# Minibinder design against a Sphingobacteriaceae DUF2750 domain-containing protein

Target sequence: MPTFTTQIPCEFDRNYFLKIEDDGRVAYAYLLEGEDTIGDVWLYNRQEAPAISFWRTEDMPFLNPTEYLAKEAAIKPISAESEIRCEWTESLDDGLIEVGIYIRDKFIASVASGSKPGWSVLVAKDGPLALVY

Starting binder: RRRLTAAERQAKAEARLERLRRIAERSDSPIIHRWYEDSRRLVEARIFSFSLELPQLIRIADNNGGDPELLERVDARWRRFLAQL

In silico complex, binder last:
Amino acid sequence: MPTFTTQIPCEFDRNYFLKIEDDGRVAYAYLLEGEDTIGDVWLYNRQEAPAISFWRTEDMPFLNPTEYLAKEAAIKPISAESEIRCEWTESLDDGLIEVGIYIRDKFIASVASGSKPGWSVLVAKDGPLALVY
Amino acid sequence: RRRLTAAERQAKAEARLERLRRIAERSDSPIIHRWYEDSRRLVEARIFSFSLELPQLIRIADNNGGDPELLERVDARWRRFLAQL
Repeated sequence: MPTFTTQIPCEFDRNYFLKIEDDGRVAYAYLLEGEDTIGDVWLYNRQEAPAISFWRTEDMPFLNPTEYLAKEAAIKPISAESEIRCEWTESLDDGLIEVGIYIRDKFIASVASGSKPGWSVLVAKDGPLALVY
Repeated sequence: RRRLTAAERQAKAEARLERLRRIAERSDSPIIHRWYEDSRRLVEARIFSFSLELPQLIRIADNNGGDPELLERVDARWRRFLAQL
């Protein structure tokens, strides 16, 4: 299945980027500060996932197990960067960076500095790959 | 990127609050209306420790305001946050 990767810079601080990677099995978003990953969130599965996971290193990057998914969690994979919109914000208290991720104008997920993991509207139960809003 | 002044922080908070106000104006959800009133009181008090929570409330209200189970889950998290301020 075709892969997809892109990096989208923060509009007001060029030291931050959102990297989106789809390896043909699963897609993740990574918040970068320079070259460092400072946050991550699962975006979607492209393959059928097991109900539970044993979290083995050889299975990385993990499919999000179905125990965590919302009932209508399946979405069409990203096929072009033009389908992605990022809304960047900064914390007014301490300047931490946060990004909201839209795919085809639907709000899907967000990740902030230190979010491991971030939050997704596609999950109904907190898990290691995404948190419930 | 330089630190924001107090006036700049207030102006940005007010802009975010105005976005939520417009969404609440179009909504019948008592949950979304409470998010606006809570946020307005915090912004008027110049409390900025919720400043990353506010974009999350705005996005959920704007994009997912028709999903009552999601609104209740987000509201529960929001209320726990408020209790800790």

All structures and binding effects described here are model predictions, and experiments might show something different.

## 1. N63Q and V74T

Together, N63Q and V74T are predicted to be tolerated, so the starting binder remains the template, the best design so far. In binder helix 3, N63 rests against target F107, while the longer glutamine also reaches Y102 and K106 and hydrogen-bonds to the backbone of D105 and F107. In helix 4, threonine gives up most of valine's contact with target Y133, and binder R59 and R77 lose some packing too. Gains and losses may cancel.

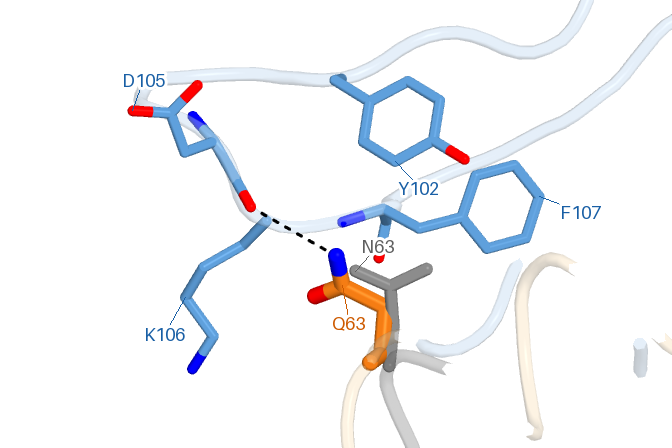
N63Q beside target Y102, D105, K106 and F107, with the old side chain gray, the new one orange and target residues blue. Dashes in these pictures mark polar contacts in a single prediction; the text follows the consensus of the predictions, so the two can differ.

## 2. L4D and P55T

With L4D and P55T, predicted affinity is about the same, and the template stays. Binder L4, in the N-terminal loop, only grazes target E90 and L92, and aspartate brings a like charge close to E90. In helix 3, P55 sits against target T89, whereas threonine makes little contact there. Neither change looks helpful locally, but new contacts from binder F48 and R73 may compensate.

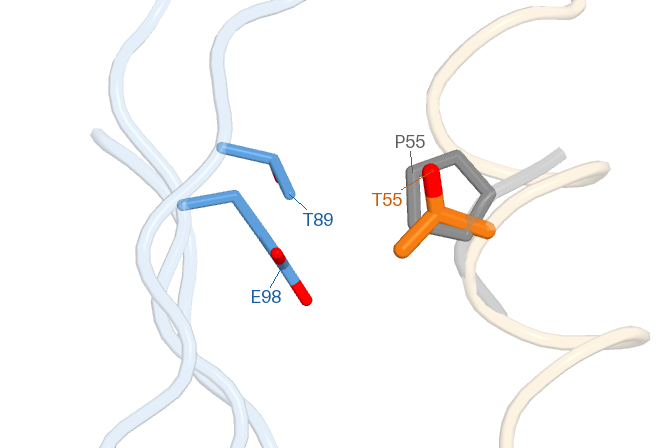
P55T with target T89 and E98.

## 3. F48L and P55N

The variant carrying F48L and P55N has higher predicted affinity and becomes the template. At binder loop position 48, leucine covers target L92 as phenylalanine did. At position 55, asparagine replaces proline's packing on target T89 with a hydrogen bond. An amide suits that strand's hydroxyl group, and removing proline may ease helix 3, but the share of each change is unknown.

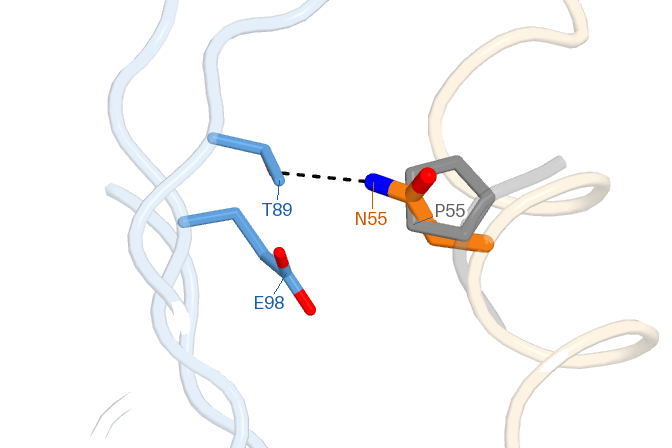
P55N with target T89 and E98.

## 4. R19N

R19N is predicted to be damaging and is dropped. From binder helix 1, R19 forms a salt bridge with E87 on a target strand. The shorter, neutral asparagine keeps no steady contact with the target, suggesting that this position needs reach and positive charge.

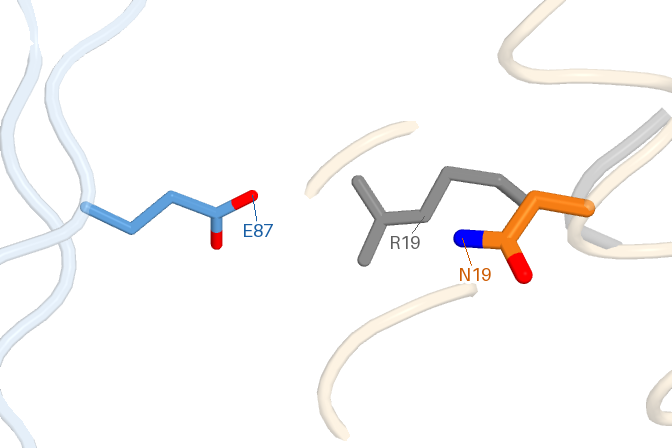
R19N with target E87.

## 5. R9Q and K12S

Predicted affinity is lower with R9Q and K12S, and neither is kept. Both helix 1 positions still lie against target L92, and glutamine preserves arginine's hydrogen bond to its backbone, so the local contacts explain little. Binder L48 does lose its hold on L92, and removing positive charge near an acidic target loop may also matter.

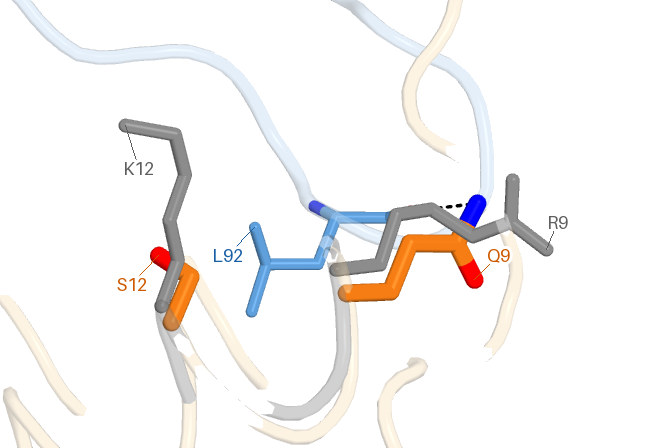
R9Q and K12S with target L92.

## 6. L4D, N55M and R59Q

Combining L4D, N55M and R59Q is predicted to destabilize the complex severely, and the template is retained. The variant cannot be placed reliably on the target, so its contacts are unknown. In the template, binder N55 hydrogen-bonds to target T89, and R59, a turn further along helix 3, pairs with target E87 and E98. Methionine and glutamine are poor chemical substitutes for these roles. L4D was part of the tolerated variant 2, making it the least likely cause.

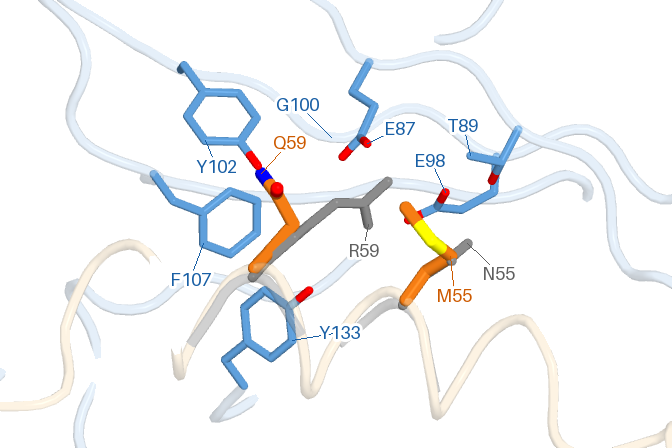
R59Q and N55M, laid onto the template's pose, near target E87, T89, E98 and F107.

## 7. R16N

R16N lowers predicted affinity and is set aside. In binder helix 1, R16 hydrogen-bonds to the backbone of target E90 and lies against L92. Asparagine holds neither contact, probably because it is too short, and binder L48 also slips off L92.

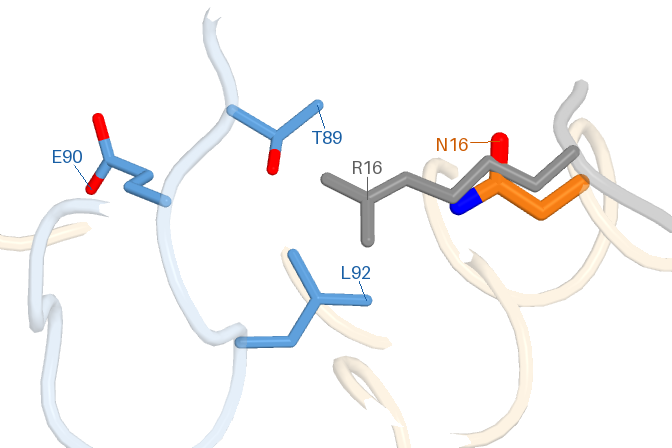
R16N with target T89, E90 and L92.

## 8. R9V, L48I and N63F

The set R9V, L48I and N63F is predicted to be strongly damaging and is discarded. Binder V9 still touches target L92 but loses the hydrogen bond to its backbone. Binder I48 keeps L92 and adds D93, while F63 keeps target Y102 but loses F107. Making these positions more hydrophobic may sacrifice useful polar groups, though no single change can be blamed.

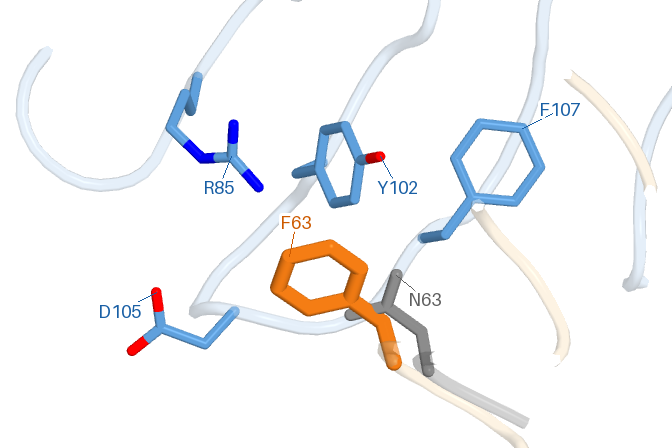
N63F with target R85, Y102, D105 and F107.

## 9. R16Q

Predicted affinity is much lower with R16Q, so arginine stays. Glutamine loses the hydrogen bond to the target E90 backbone and only brushes L92, and binder L48 again leaves L92. Both amides tried here fall short, suggesting that arginine's length and charged tip matter. The contacts do not explain why the penalty is larger for glutamine.

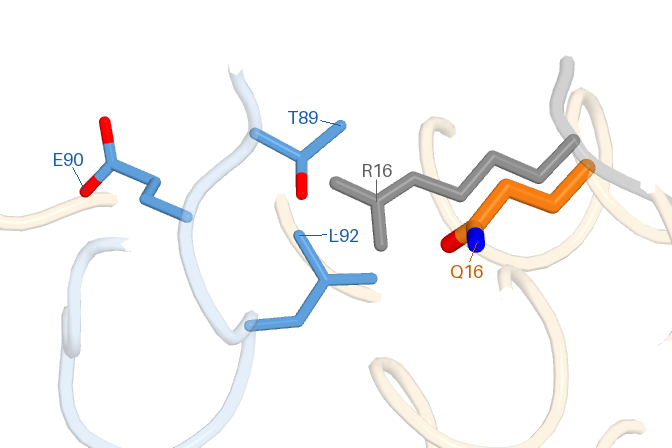
R16Q with target T89, E90 and L92.

## 10. E25A, N63Q and V74T

E25A, N63Q and V74T together are predicted to stabilize the complex, and all three enter the template. Binder position 25, in helix 1, has no steady target contact before or after. Q63 keeps target F107 but not Y102, T74 only skims target Y133, and binder N55 gains a hydrogen bond to target E98.

Alanine might help by favoring the helix or removing negative charge near an acidic target. However, variant 1 tested the other two changes on a different template, so the gain cannot be assigned to E25A.

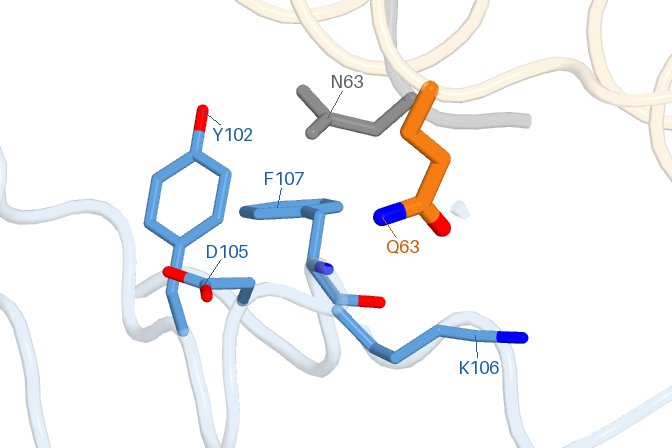
N63Q with target Y102, D105, K106 and F107.

## 11. R59V

R59V is predicted to destabilize the complex greatly and is not adopted. Valine in binder helix 3 retains contact with target F107 and adds Y133, but the salt bridges to E87 and E98 disappear. With only this position changed, the result suggests that hydrophobic contact cannot replace a positive charge between these target glutamates.

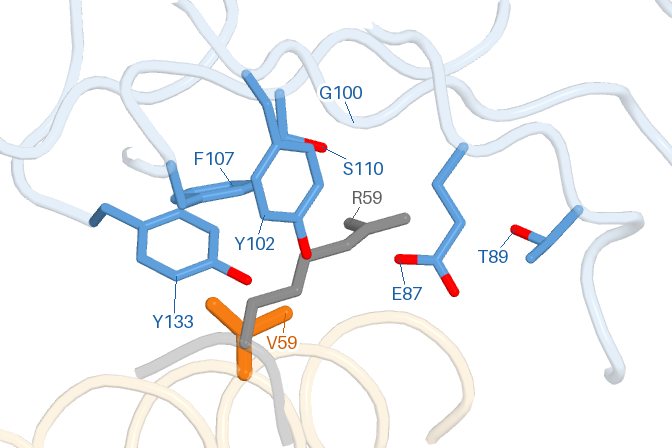
R59V among target residues including E87, Y102, F107 and Y133.

## 12. S49L, N55S and R77Y

With S49L, N55S and R77Y, predicted affinity is far lower, and the template is unchanged. Binder loop residue L49 gains contact with target D93, but S55 loses asparagine's hydrogen bonds to target T89 and E98. In helix 4, Y77 rests on target Y133, giving up arginine's salt bridge to D126 and hydrogen bond to the V132 backbone. The added packing seems a poor trade for these polar interactions.

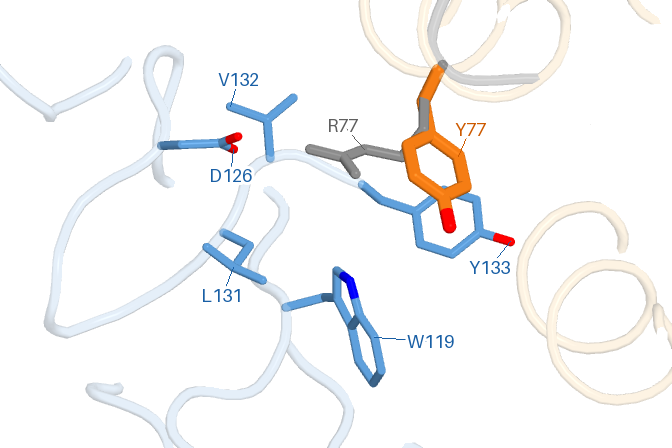
R77Y with target W119, D126, L131, V132 and Y133.

## 13. L48S

L48S is predicted to be damaging, so leucine remains. The small, polar serine hardly reaches target L92, and binder R9 loses its hydrogen bond to that residue's backbone. Since phenylalanine, leucine and isoleucine can all pack here, a sizable hydrophobic side chain probably helps cover this target loop.

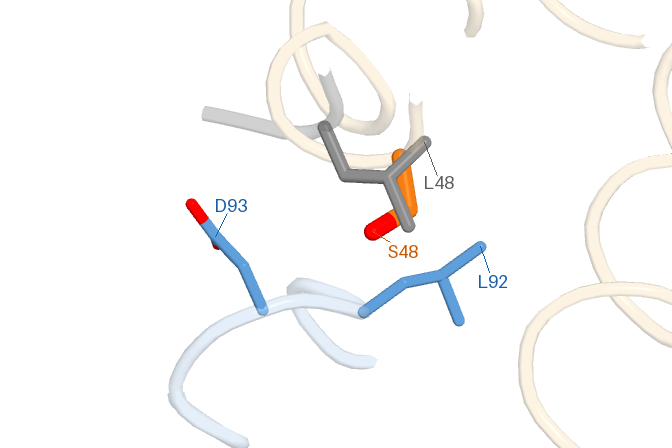
L48S with target L92 and D93.

## 14. N55P and Q63N

N55P and Q63N, both returns to starting residues, give much lower predicted affinity and are dropped. Binder P55 touches target T89 but loses the hydrogen bonds to T89 and E98. N63 actually gains contacts, with target Y102 and K106 and the backbone of D105 and F107. That points toward proline as the more likely cause, although the pair is not separated.

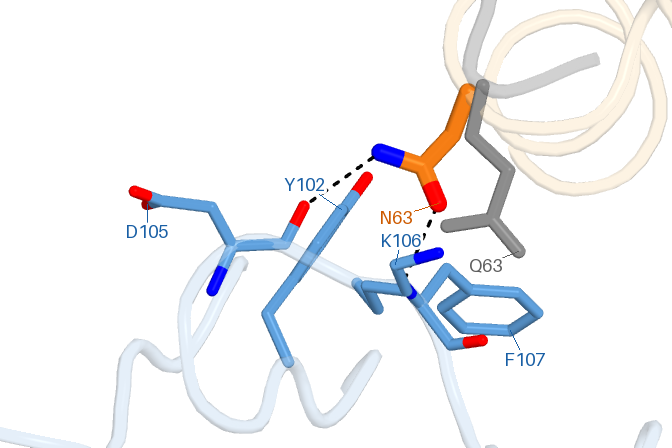
Q63N with target Y102, D105, K106 and F107.

## 15. I60A and Q63S

The pair I60A and Q63S is predicted to be highly damaging and is not carried forward. Both shorten side chains on binder helix 3. Alanine loses most of isoleucine's contact with target Y133, and serine only grazes F107, where glutamine packed. The smaller residues probably leave this aromatic patch poorly covered.

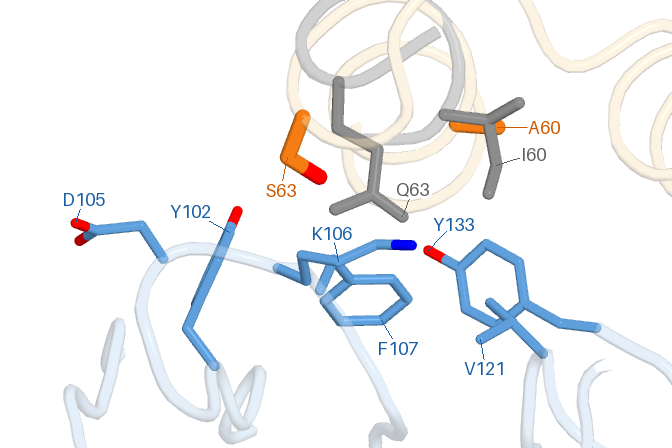
Q63S and I60A among target residues including Y102, K106, F107 and Y133.

## 16. R59V and R73L

R59V with R73L is predicted to destabilize the complex severely, and the template stands. No dependable binding pose emerges. In the template, binder R73 in helix 4 hydrogen-bonds to the target V121 backbone and lies against A124 and V132. Leucine's side chain cannot make that bond, but R59V alone already carries a large predicted penalty, so the effect of R73L is unclear.

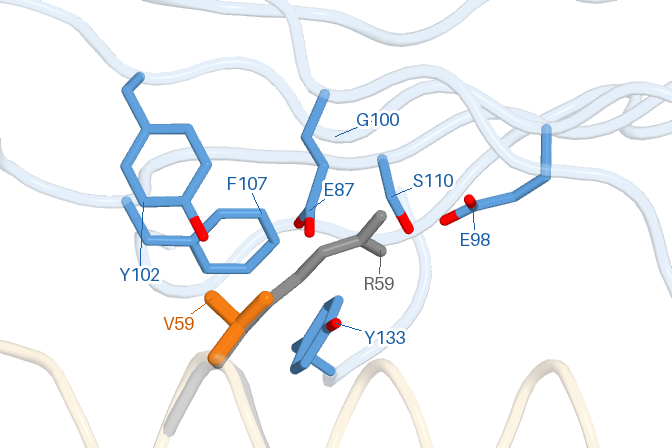
R59V, laid onto the template's pose, near target E87, E98, F107 and Y133.

## 17. R16Y, R19L and Q56R

Predicted affinity is far lower for R16Y, R19L and Q56R, and none is retained. Tyrosine at binder position 16 keeps target L92 but loses the E90 backbone hydrogen bond, while L19 loses the salt bridge to target E87. In helix 3, R56 adds target W119 to glutamine's contact with Y133, but neighboring N55 loses its hydrogen bonds. The result fits the earlier costs of replacing either helix 1 arginine, and leaves Q56R itself unresolved.

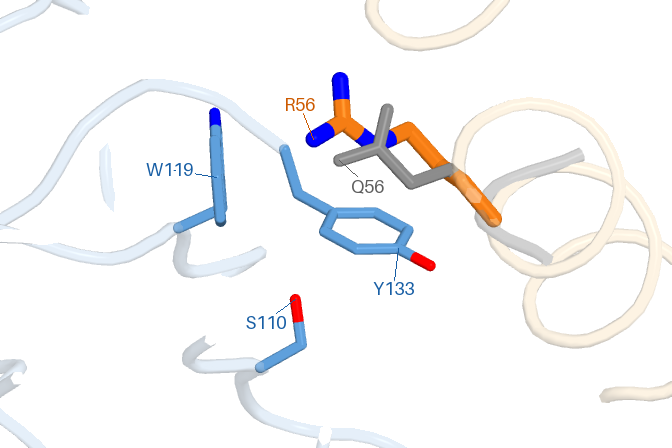
Q56R with target S110, W119 and Y133.

## 18. R1H

R1H lowers predicted affinity and is left out. At the binder's N-terminus, R1 forms salt bridges with target D13 and E90, hydrogen-bonds to the G95 backbone and lies against F12 and I97. Histidine, shorter and mostly uncharged, makes only faint contact with D13 and E90, apparently too little to anchor this end.

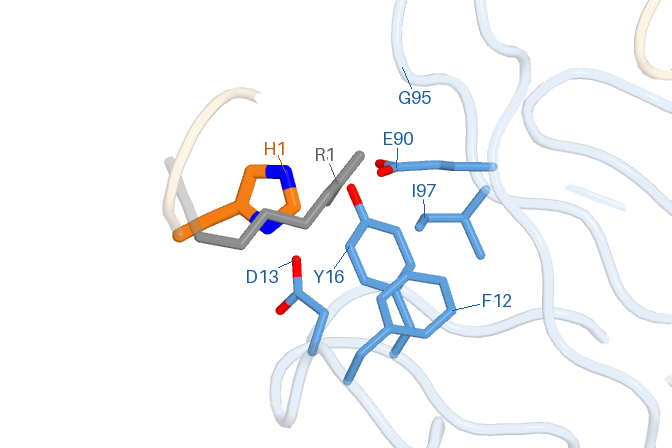
R1H among target residues including F12, D13, E90, G95 and I97.

## 19. N64Y

N64Y is predicted to be advantageous and joins the template. In the binder loop after helix 3, N64 has no steady target contact. Tyrosine packs against target K106, F107 and V121 and makes a hydrogen bond to the F107 backbone, while binder Q63 gains hydrogen bonds to the backbone of target D105 and F107. The ring probably helps by covering unused hydrophobic surface and steadying its neighbor.

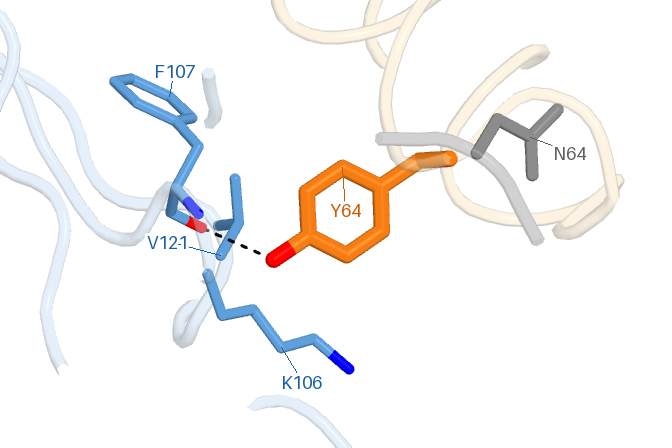
N64Y with target K106, F107 and V121.

## The final design

Variant 19 is the best overall, with a confidently modelled interface and much higher predicted affinity than the start. It carries E25A, F48L, P55N, N63Q, N64Y and V74T.

Final binder: RRRLTAAERQAKAEARLERLRRIAARSDSPIIHRWYEDSRRLVEARILSFSLELNQLIRIADQYGGDPELLERTDARWRRFLAQL

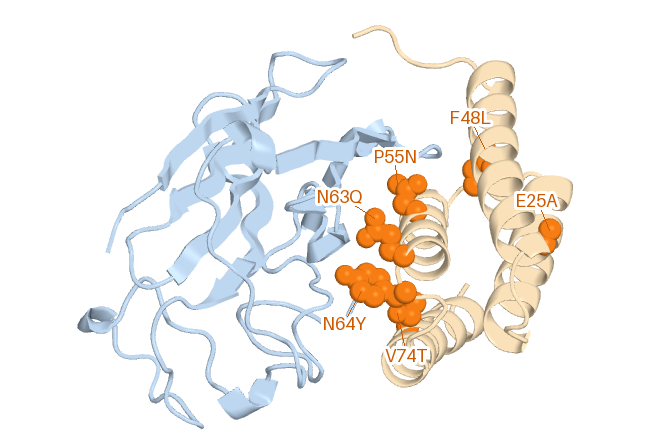
The final complex, with the target pale blue, the binder pale orange and side chains that differ from the start as orange spheres.

## What this target wants from a binder

The predictions favor long, positive side chains facing the target's acidic groups: binder R59 at E87 and E98, R19 at E87, and R1 at D13 and E90. Binder R16 similarly reaches the target E90 backbone. Single changes support each of these arginines, with the largest predicted losses at positions 16 and 59.

Hydrophobic bulk is favored at binder position 48, against target L92, and an aromatic ring at position 64, against target K106, F107 and V121. Evidence from combined changes also supports asparagine at binder 55 for target T89 and E98, isoleucine at 60 for Y133, and an amide at 63 beside F107. Binder R9, K12, R73 and R77 are reasonable to keep, though none was tested alone.

The predictions argue against neutralizing the interface arginines, shrinking side chains that cover target L92, F107 or Y133, and trading salt bridges or hydrogen bonds for packing alone. The one single change with a predicted gain adds contact from a previously unengaged position while leaving the charged anchors in place.